Target, a MoaD/ThiS family protein from unclassified Chloroflexota: MIFHMTKEDVVHLTVEFTGIAKDIAGQKEILIEMASEDTYHHVVSRLAELYPNLVNILIAPDKKNFLSSNLFIINDEMTEPIFIMDKHPRDGDRLTLLSVMTGG

Starting nanobody, numbered sequentially along its chain: QVQLQESGGGLVQPGGSLRLSCAASGFTIEDYAVGWFRQAPGKEREFVAASRWKRGATNYADSVKGRFTISTDNAKNTVYLQMNSLNSGDTAVYYCAAWYVFDDDFGDKGLIFYWGQGTQVTVSS

Co-folded model of the target and the binder:
């Protein structure tokens, strides 16, 4: 009988920066590892740890949420924004951090 | 000028149904992702539903899945939200939205959002 501990599964994400976030981070993208049960809120917290200068610019002071008008998109063939931050990223996802512009 | 104009909100009893409409002008909705958001008093605006015309994919918040249906009529340039089995938790101002992601000439991505003015939905007995 094999004892299996699923809480230690790792998810590999690529986070791509755009605009001012790219300037602050000093790089186009980063590869990060997260636990499989981590949500997009946890990804924001990890970015706040790695890049403290994003806090109060794109990341809220709570280090769990973006300031309004910022979000991730999943940069795959669908290019879909992440509207529900309590969901879990999947292994191999490419997340692009965007600042939303209001049209008009 | 780009505009989104919602209609169809109102007062409804629990268990009832409403259909929201969102007429778009100044752009063609089939070139955009479109969706609905809502905001209850004292709460943040939250995602309800989205549709991607080219891909046929739809996405719903867990709290409305199975009860709400988003659809589009490209000939009328209009987005709909059919809301069934309404409950008090659905009381909110409902906003129509359209957005697209673009690639600029230098490899950066951008996201443009357009918002409607909102329509009130109130569920009360």
């Amino acid at each position: 009988m094999i004892f299996h501990m699923t809480k230690e599964d790792v998810v590999h994400l690529t986070v791509e920066f755009t605009g001012i976030a790219k300037d602050i981070a000093g790089q186009k993208e980063i590869l990060i590892e997260m636990a499989s049960e981590d949500t997009y809120h946890h990804v924001v917290s990890r970015l706040a740890e790695l890049y403290p200068n994003l806090v109060n610019i794109l990341i809220a002071p709570d280090k769990k949420n973006f300031l309004s008008s910022n979000l991730f998109i999943i940069n795959d063939e669908m290019t879909e924004p992440i509207f529900i931050m309590d969901k879990h990223p999947r292994d191999g996802d490419r997340l692009t951090l965007l600042s939303v512009m209001t049209g008009g | 000028q780009v505009q989104l104009q919602e209609s169809g909100g109102g007062l409804v009893q629990p268990g009832g149904s409403l259909r929201l409409s969102c007429a778009a002008s100044g752009f063609t909705i089939e070139d955009y992702a479109v969706g609905w958001f809502r905001q209850a008093p004292g709460k943040e605006r939250e995602f309800v539903a989205a549709s991607r015309w080219k891909r046929g994919a739809t996405n719903y918040a867990d709290s409305v899945k199975g009860r709400f249906t988003i659809s589009t009529d490209n000939a009328k340039n209009t987005v709909y939200l059919q809301m069934n089995s309404l409950n008090s938790g659905d009381t909110a101002v409902y906003y129509c939205a359209a957005w697209y992601v673009f690639d600029d000439d230098f490899g950066d991505k951008g996201l443009i959002f357009y918002w409607g003015q909102g329509t009130q939905v109130t569920v009360s007995s």

All structures here were computed, and each effect reflects a prediction of interface quality rather than a measurement.

The first design carried L111N in CDR3 and was predicted to weaken binding. The binder's Leu111 had lain against target Leu71 and Val100, with a backbone hydrogen bond to Met101. Asn111 instead met Leu98 and hydrogen-bonded to the Ser99 backbone. The pose shifted, and the binder's Phe113 lost its own bond to Met101. A polar amide probably suited this hydrophobic patch poorly.

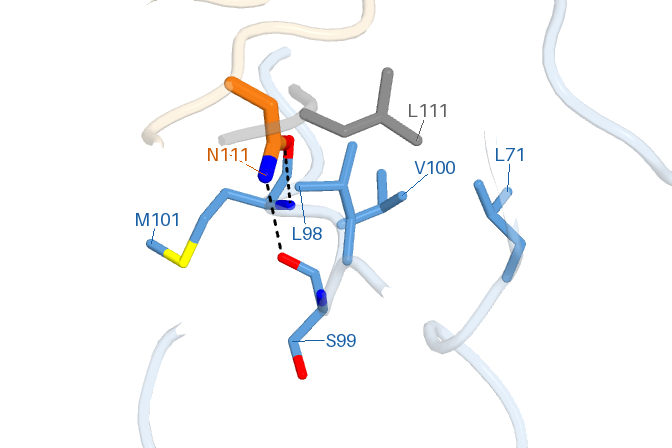
L111N near target Leu71, Leu98, Ser99, Val100 and Met101, with the old side chain gray, the new one orange and the target blue. These views use one predicted model apiece and draw its polar contacts as dashes; the discussion ignores those that don't recur across predictions.

G110A and Y114P, both in CDR3, together made the nanobody far less likely to bind, by the model. In the parent, Gly110 grazed target Leu98 and Tyr114 rested on Gly103. No reliable pose emerged. Both mutations restrict the backbone, and either could have distorted the loop.

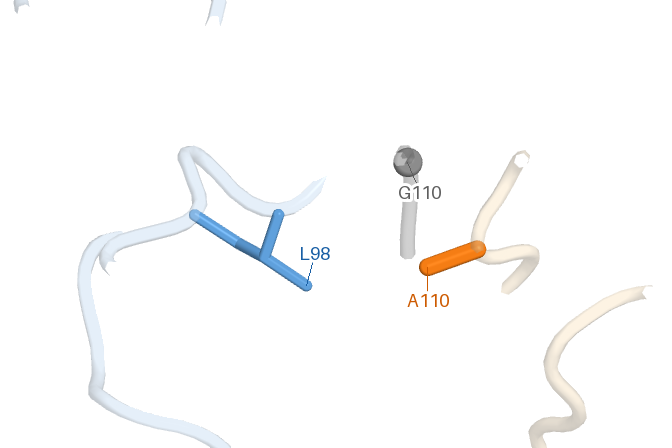
G110A beside target Leu98, with the variant overlaid on the parent's pose.

For the CDR3 pair K109Y and F113Q, the predicted effect was strongly negative. The parent's Lys109 touched target Asn75, while Phe113 contacted Phe83 and Val100 and made backbone hydrogen bonds to Met101 and Gly103. The variant could not be placed confidently. Losing a hydrophobic side chain at 113 was a plausible cause, though not an isolated one.

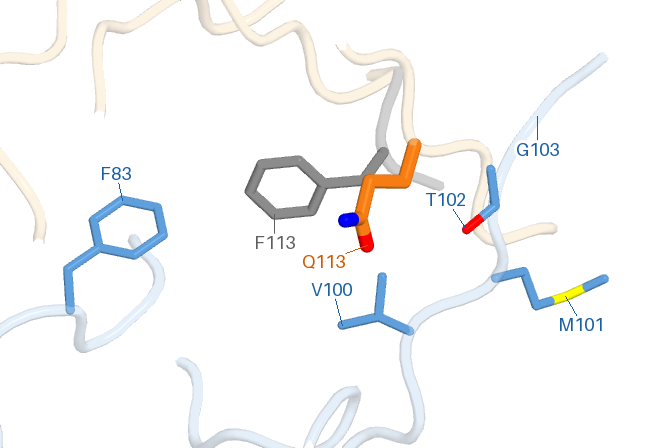
F113Q overlaid on the parent's pose, near target Phe83 and Val100 through Gly103.

D108G with L111M, again in CDR3, was predicted to be damaging. Glycine removed the carboxylate that formed a salt bridge with target Lys22, whereas methionine kept position 111 hydrophobic. The lost charge seemed the likelier culprit, but the pose was too uncertain to tell.

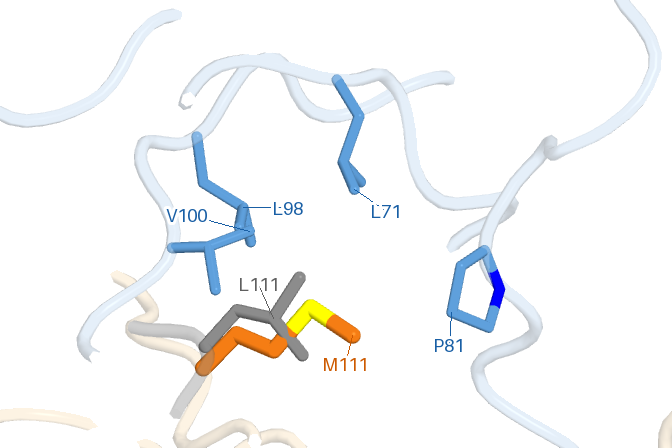
L111M among target Leu71, Pro81, Leu98 and Val100.

Pairing L111M with R55Y in CDR2 was predicted to strengthen binding, and this design became the parent. The binder's Arg55 had no stable contact, but Tyr55 lay against target Glu77 and Met78 and hydrogen-bonded to the Glu77 backbone. Met111 kept leucine's contacts and added Pro81 and Leu98, as a longer, flexible side chain might. Either mutation could have supplied the gain.

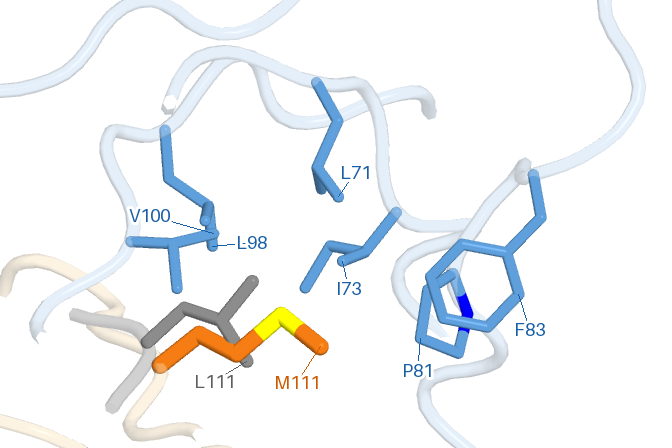
L111M surrounded by target Leu71, Ile73, Pro81, Phe83, Leu98 and Val100.

D105P in CDR3 had a positive predicted effect and was carried forward. Neither aspartate nor proline consistently touched the target, so contacts did not explain the result. Proline may have stiffened the loop in a useful shape.

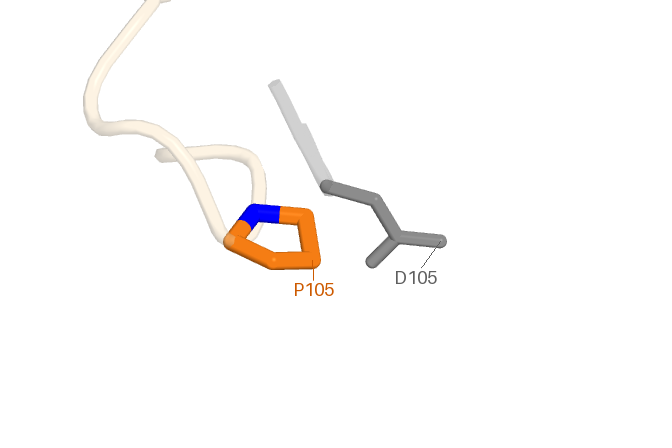
D105P, with no target residue close enough to draw.

W53E in CDR2 was predicted to be tolerated, with about no change, and was not kept. Neither side chain engaged the target steadily, which may be why such different chemistry mattered so little.

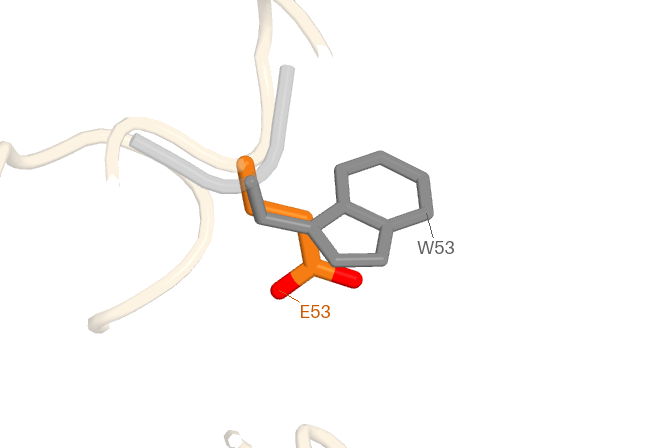
W53E, with no target residue within drawing range.

G110V in CDR3 was predicted to weaken binding greatly. Where glycine had brushed target Leu98, valine contacted Met101. Meanwhile the binder's Phe102 lost Met101, and Tyr55 lost its hydrogen bond to Glu77. Position 110 appeared to need glycine's small size or backbone freedom, consistent with the earlier design containing alanine.

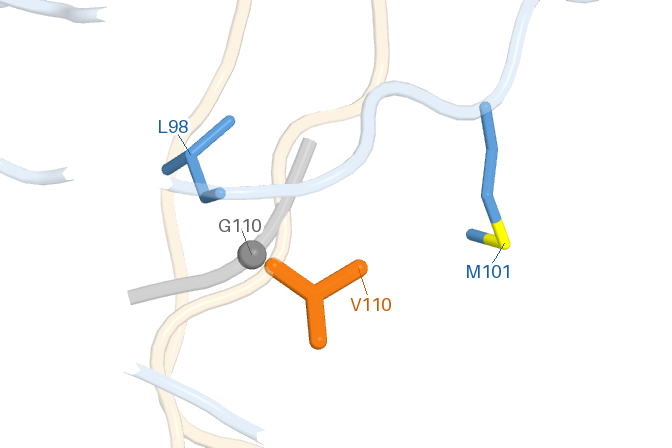
G110V near target Leu98 and Met101.

Combining G110N and F113V in CDR3 was predicted to be severely damaging, and left no trustworthy pose. Once more the glycine beside target Leu98 was replaced. The short, branched Val113 might also have failed to reach Phe83, but the two effects could not be separated.

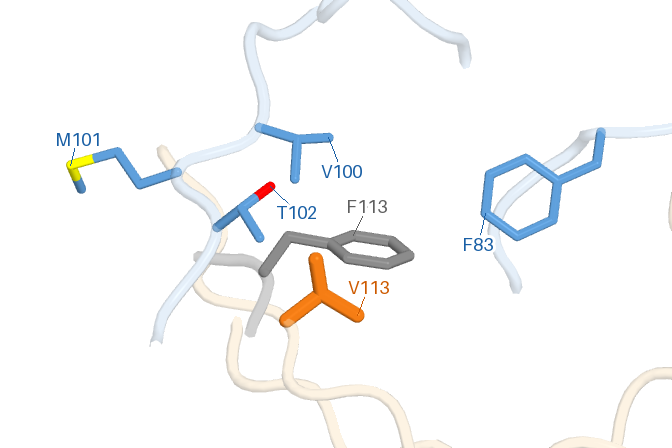
F113V near target Phe83, Val100, Met101 and Thr102.

With R52Y in CDR2, the nanobody was more likely to bind, by the model, and the mutation was retained. In the parent, Arg52 hydrogen-bonded to the backbone of target Met78. Tyr52 gave up that bond and settled against Met78, Glu80 and Pro81. Broad contact from a ring seemed to serve this target loop better than a flexible cation, despite the nearby glutamate.

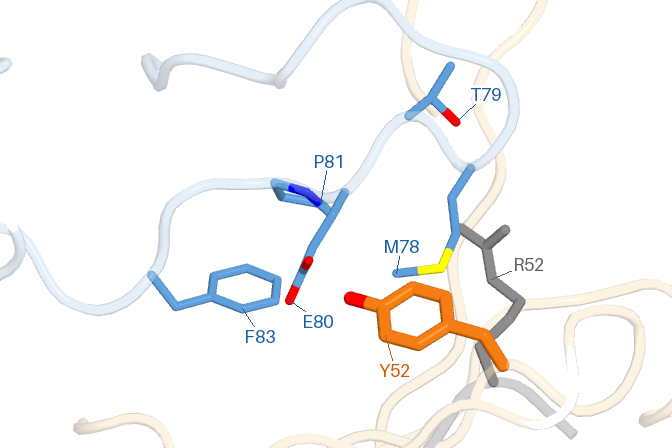
R52Y beside target Met78, Thr79, Glu80, Pro81 and Phe83.

T28A in CDR1 and F113M in CDR3 were jointly predicted to be advantageous, and both passed into the new parent. Binder position 28 had no lasting contact before or after. Met113 lost target Val100 but kept Phe83 and the backbone bonds to Met101 and Gly103, while Met111 now reached Phe83 too. The two methionines may have fitted better around that ring, although neither mutation was tested alone.

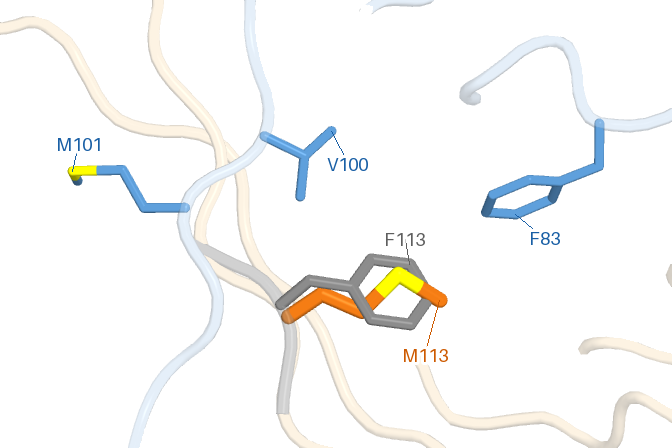
F113M near target Phe83, Val100 and Met101.

I112K in CDR3 left predicted binding essentially unchanged, so the parent stayed. Lysine kept isoleucine's contact with target Met101 and added Gly103, but the binder's Asp108 lost a hydrogen bond to the Gly19 backbone. These changes may have offset each other.

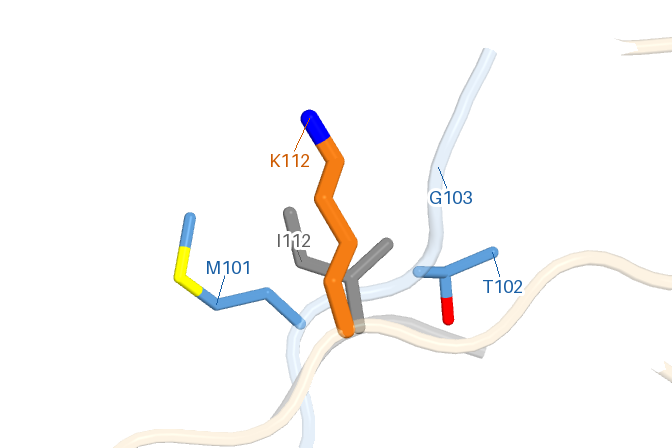
I112K alongside target Met101, Thr102 and Gly103.

The predicted effect of M111R with Y114L, both in CDR3, was sharply negative. The parent's Met111 sat among target Pro81, Phe83, Leu98 and Val100, and Tyr114 covered Gly103. No dependable pose was found. Burying a charge in that nonpolar patch would probably be costly, though Leu114 may have contributed.

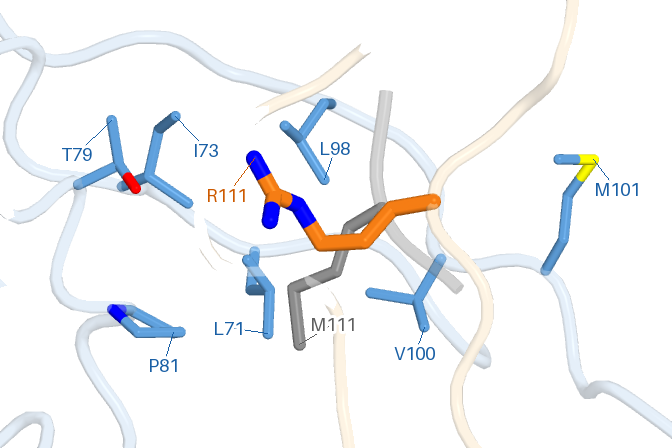
M111R overlaid on the parent's pose, near target Leu71, Ile73, Pro81, Leu98 and Val100.

A design with V101W and Y114Q in CDR3 was much less likely to bind, by the model, and its placement was uncertain. The binder's Val101 had fitted against target Ile73 and Thr79, where tryptophan may have been too bulky. The ring over Gly103 was also gone, so the cause remained open.

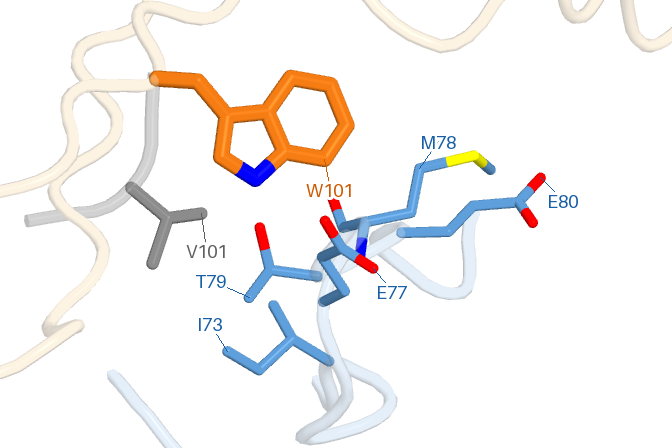
V101W overlaid on the parent's pose, near target Ile73 and Glu77 through Glu80.

Y55L in CDR2 plus D108N in CDR3 was predicted to weaken binding. Leu55 still touched target Met78 but lost both the hydrogen bond and the packing with Glu77. Asp108 had contacted Thr18, bonded to the Gly19 backbone and formed the Lys22 salt bridge, whereas neutral Asn108 kept only a hydrogen bond to Lys22. Both losses plausibly counted.

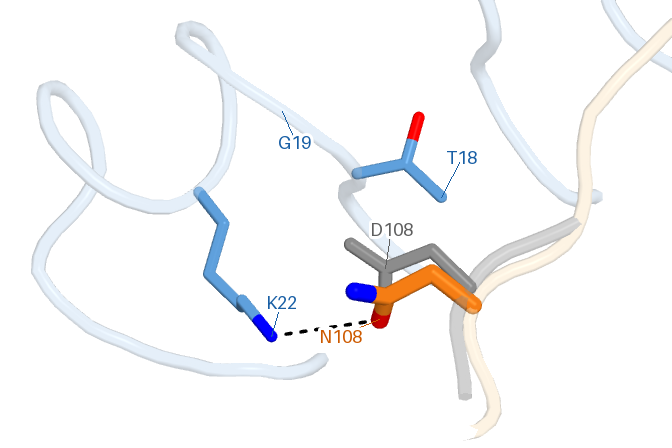
D108N near target Thr18, Gly19 and Lys22.

When Y55L was combined with I112Y in CDR3, the predicted damage was large. This time Leu55 had no stable partner. Tyr112 touched target Met101 as isoleucine had, but the binder's Val101 lost Thr79 and Met111 lost Phe83. The bulkier residue at 112 may have compounded the loss of Tyr55.

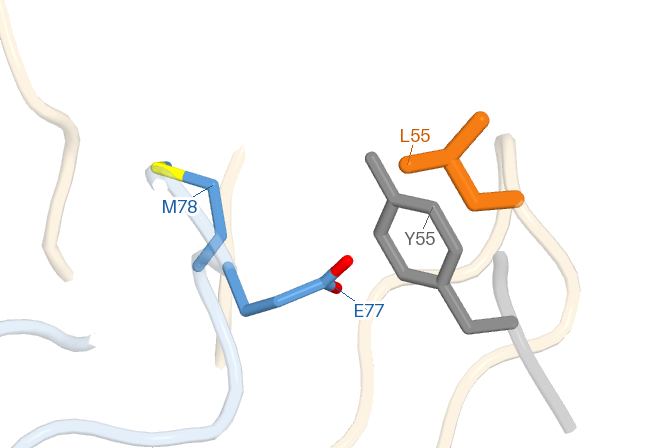
Y55L beside target Glu77 and Met78.

D108L alone, in CDR3, was predicted to weaken binding severely. Leucine held none of aspartate's contacts with target Thr18, Gly19 and Lys22. The pose moved, and the binder's Met111 parted from Leu98. With the glycine and asparagine designs, this suggested that the carboxylate helped anchor the loop.

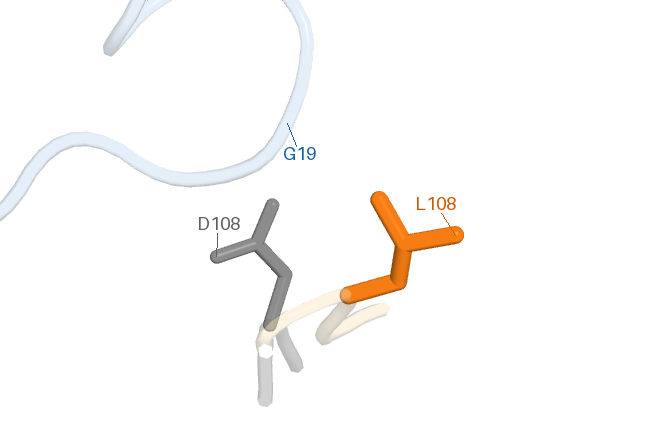
D108L near target Gly19, with the parent overlaid on the new pose.

The CDR2 mutations Y52E and Y55W had a strongly negative predicted effect. Glu52 touched target Thr79 in place of Met78 and Glu80, and Trp55 lost the steady hold on Glu77 and Met78. The binder's Asn59 also lost its hydrogen bond to Glu80, and new CDR3 contacts with Met78 and Leu98 did not compensate. Repulsion from the acidic target loop or a poorly fitting indole could have been responsible.

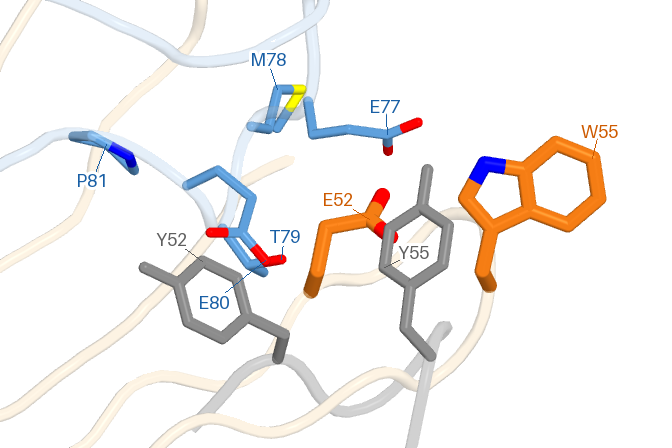
Y52E and Y55W against target Glu77 through Pro81.

The best design overall carried T28A, R52Y, R55Y, D105P, L111M and F113M. It had a confidently modelled interface and was predicted to be far more likely to bind than the starting nanobody.

Its sequence: QVQLQESGGGLVQPGGSLRLSCAASGFAIEDYAVGWFRQAPGKEREFVAASYWKYGATNYADSVKGRFTISTDNAKNTVYLQMNSLNSGDTAVYYCAAWYVFDDPFGDKGMIMYWGQGTQVTVSS

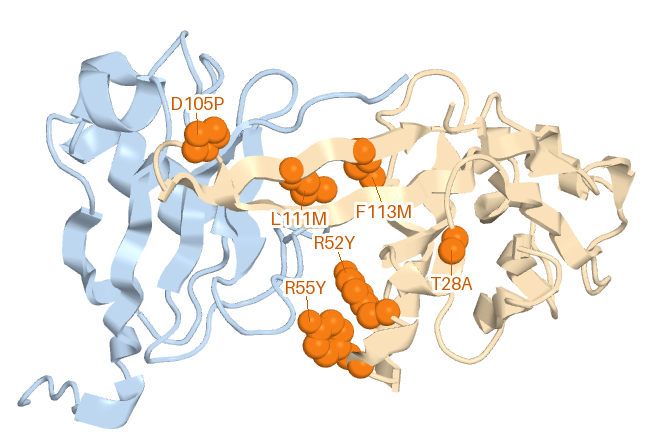
The final complex, with the target pale blue, the binder pale orange and the mutated side chains as orange spheres.

Against this target, the predictions favored hydrophobic CDR3 side chains on the patch formed by Pro81, Phe83, Leu98 and Val100. Flexible methionines at binder positions 111 and 113 filled this role while their backbones bonded to target Met101 and Gly103. The predictions also favored aspartate at 108 facing target Lys22, glycine at 110, proline at 105, and tyrosines at 52 and 55 along the target's Glu77 to Glu80 loop.

Several supporting binder residues were never varied. Phe37, Phe47 and Trp99 contacted target Phe83, Asn59 hydrogen-bonded to Glu80, and Asp62 formed a salt bridge with Lys87. Binder positions 53 and 112 each tolerated a charged replacement.

Single mutations argued for avoiding a polar amide at 111, a branched side chain at 110 and a hydrophobic residue at 108. On weaker evidence from paired mutations, the predictions also disfavored charge at 111, polar or short residues at 113, bulk at 101, an acid at 52, and replacing Tyr55 or Tyr114.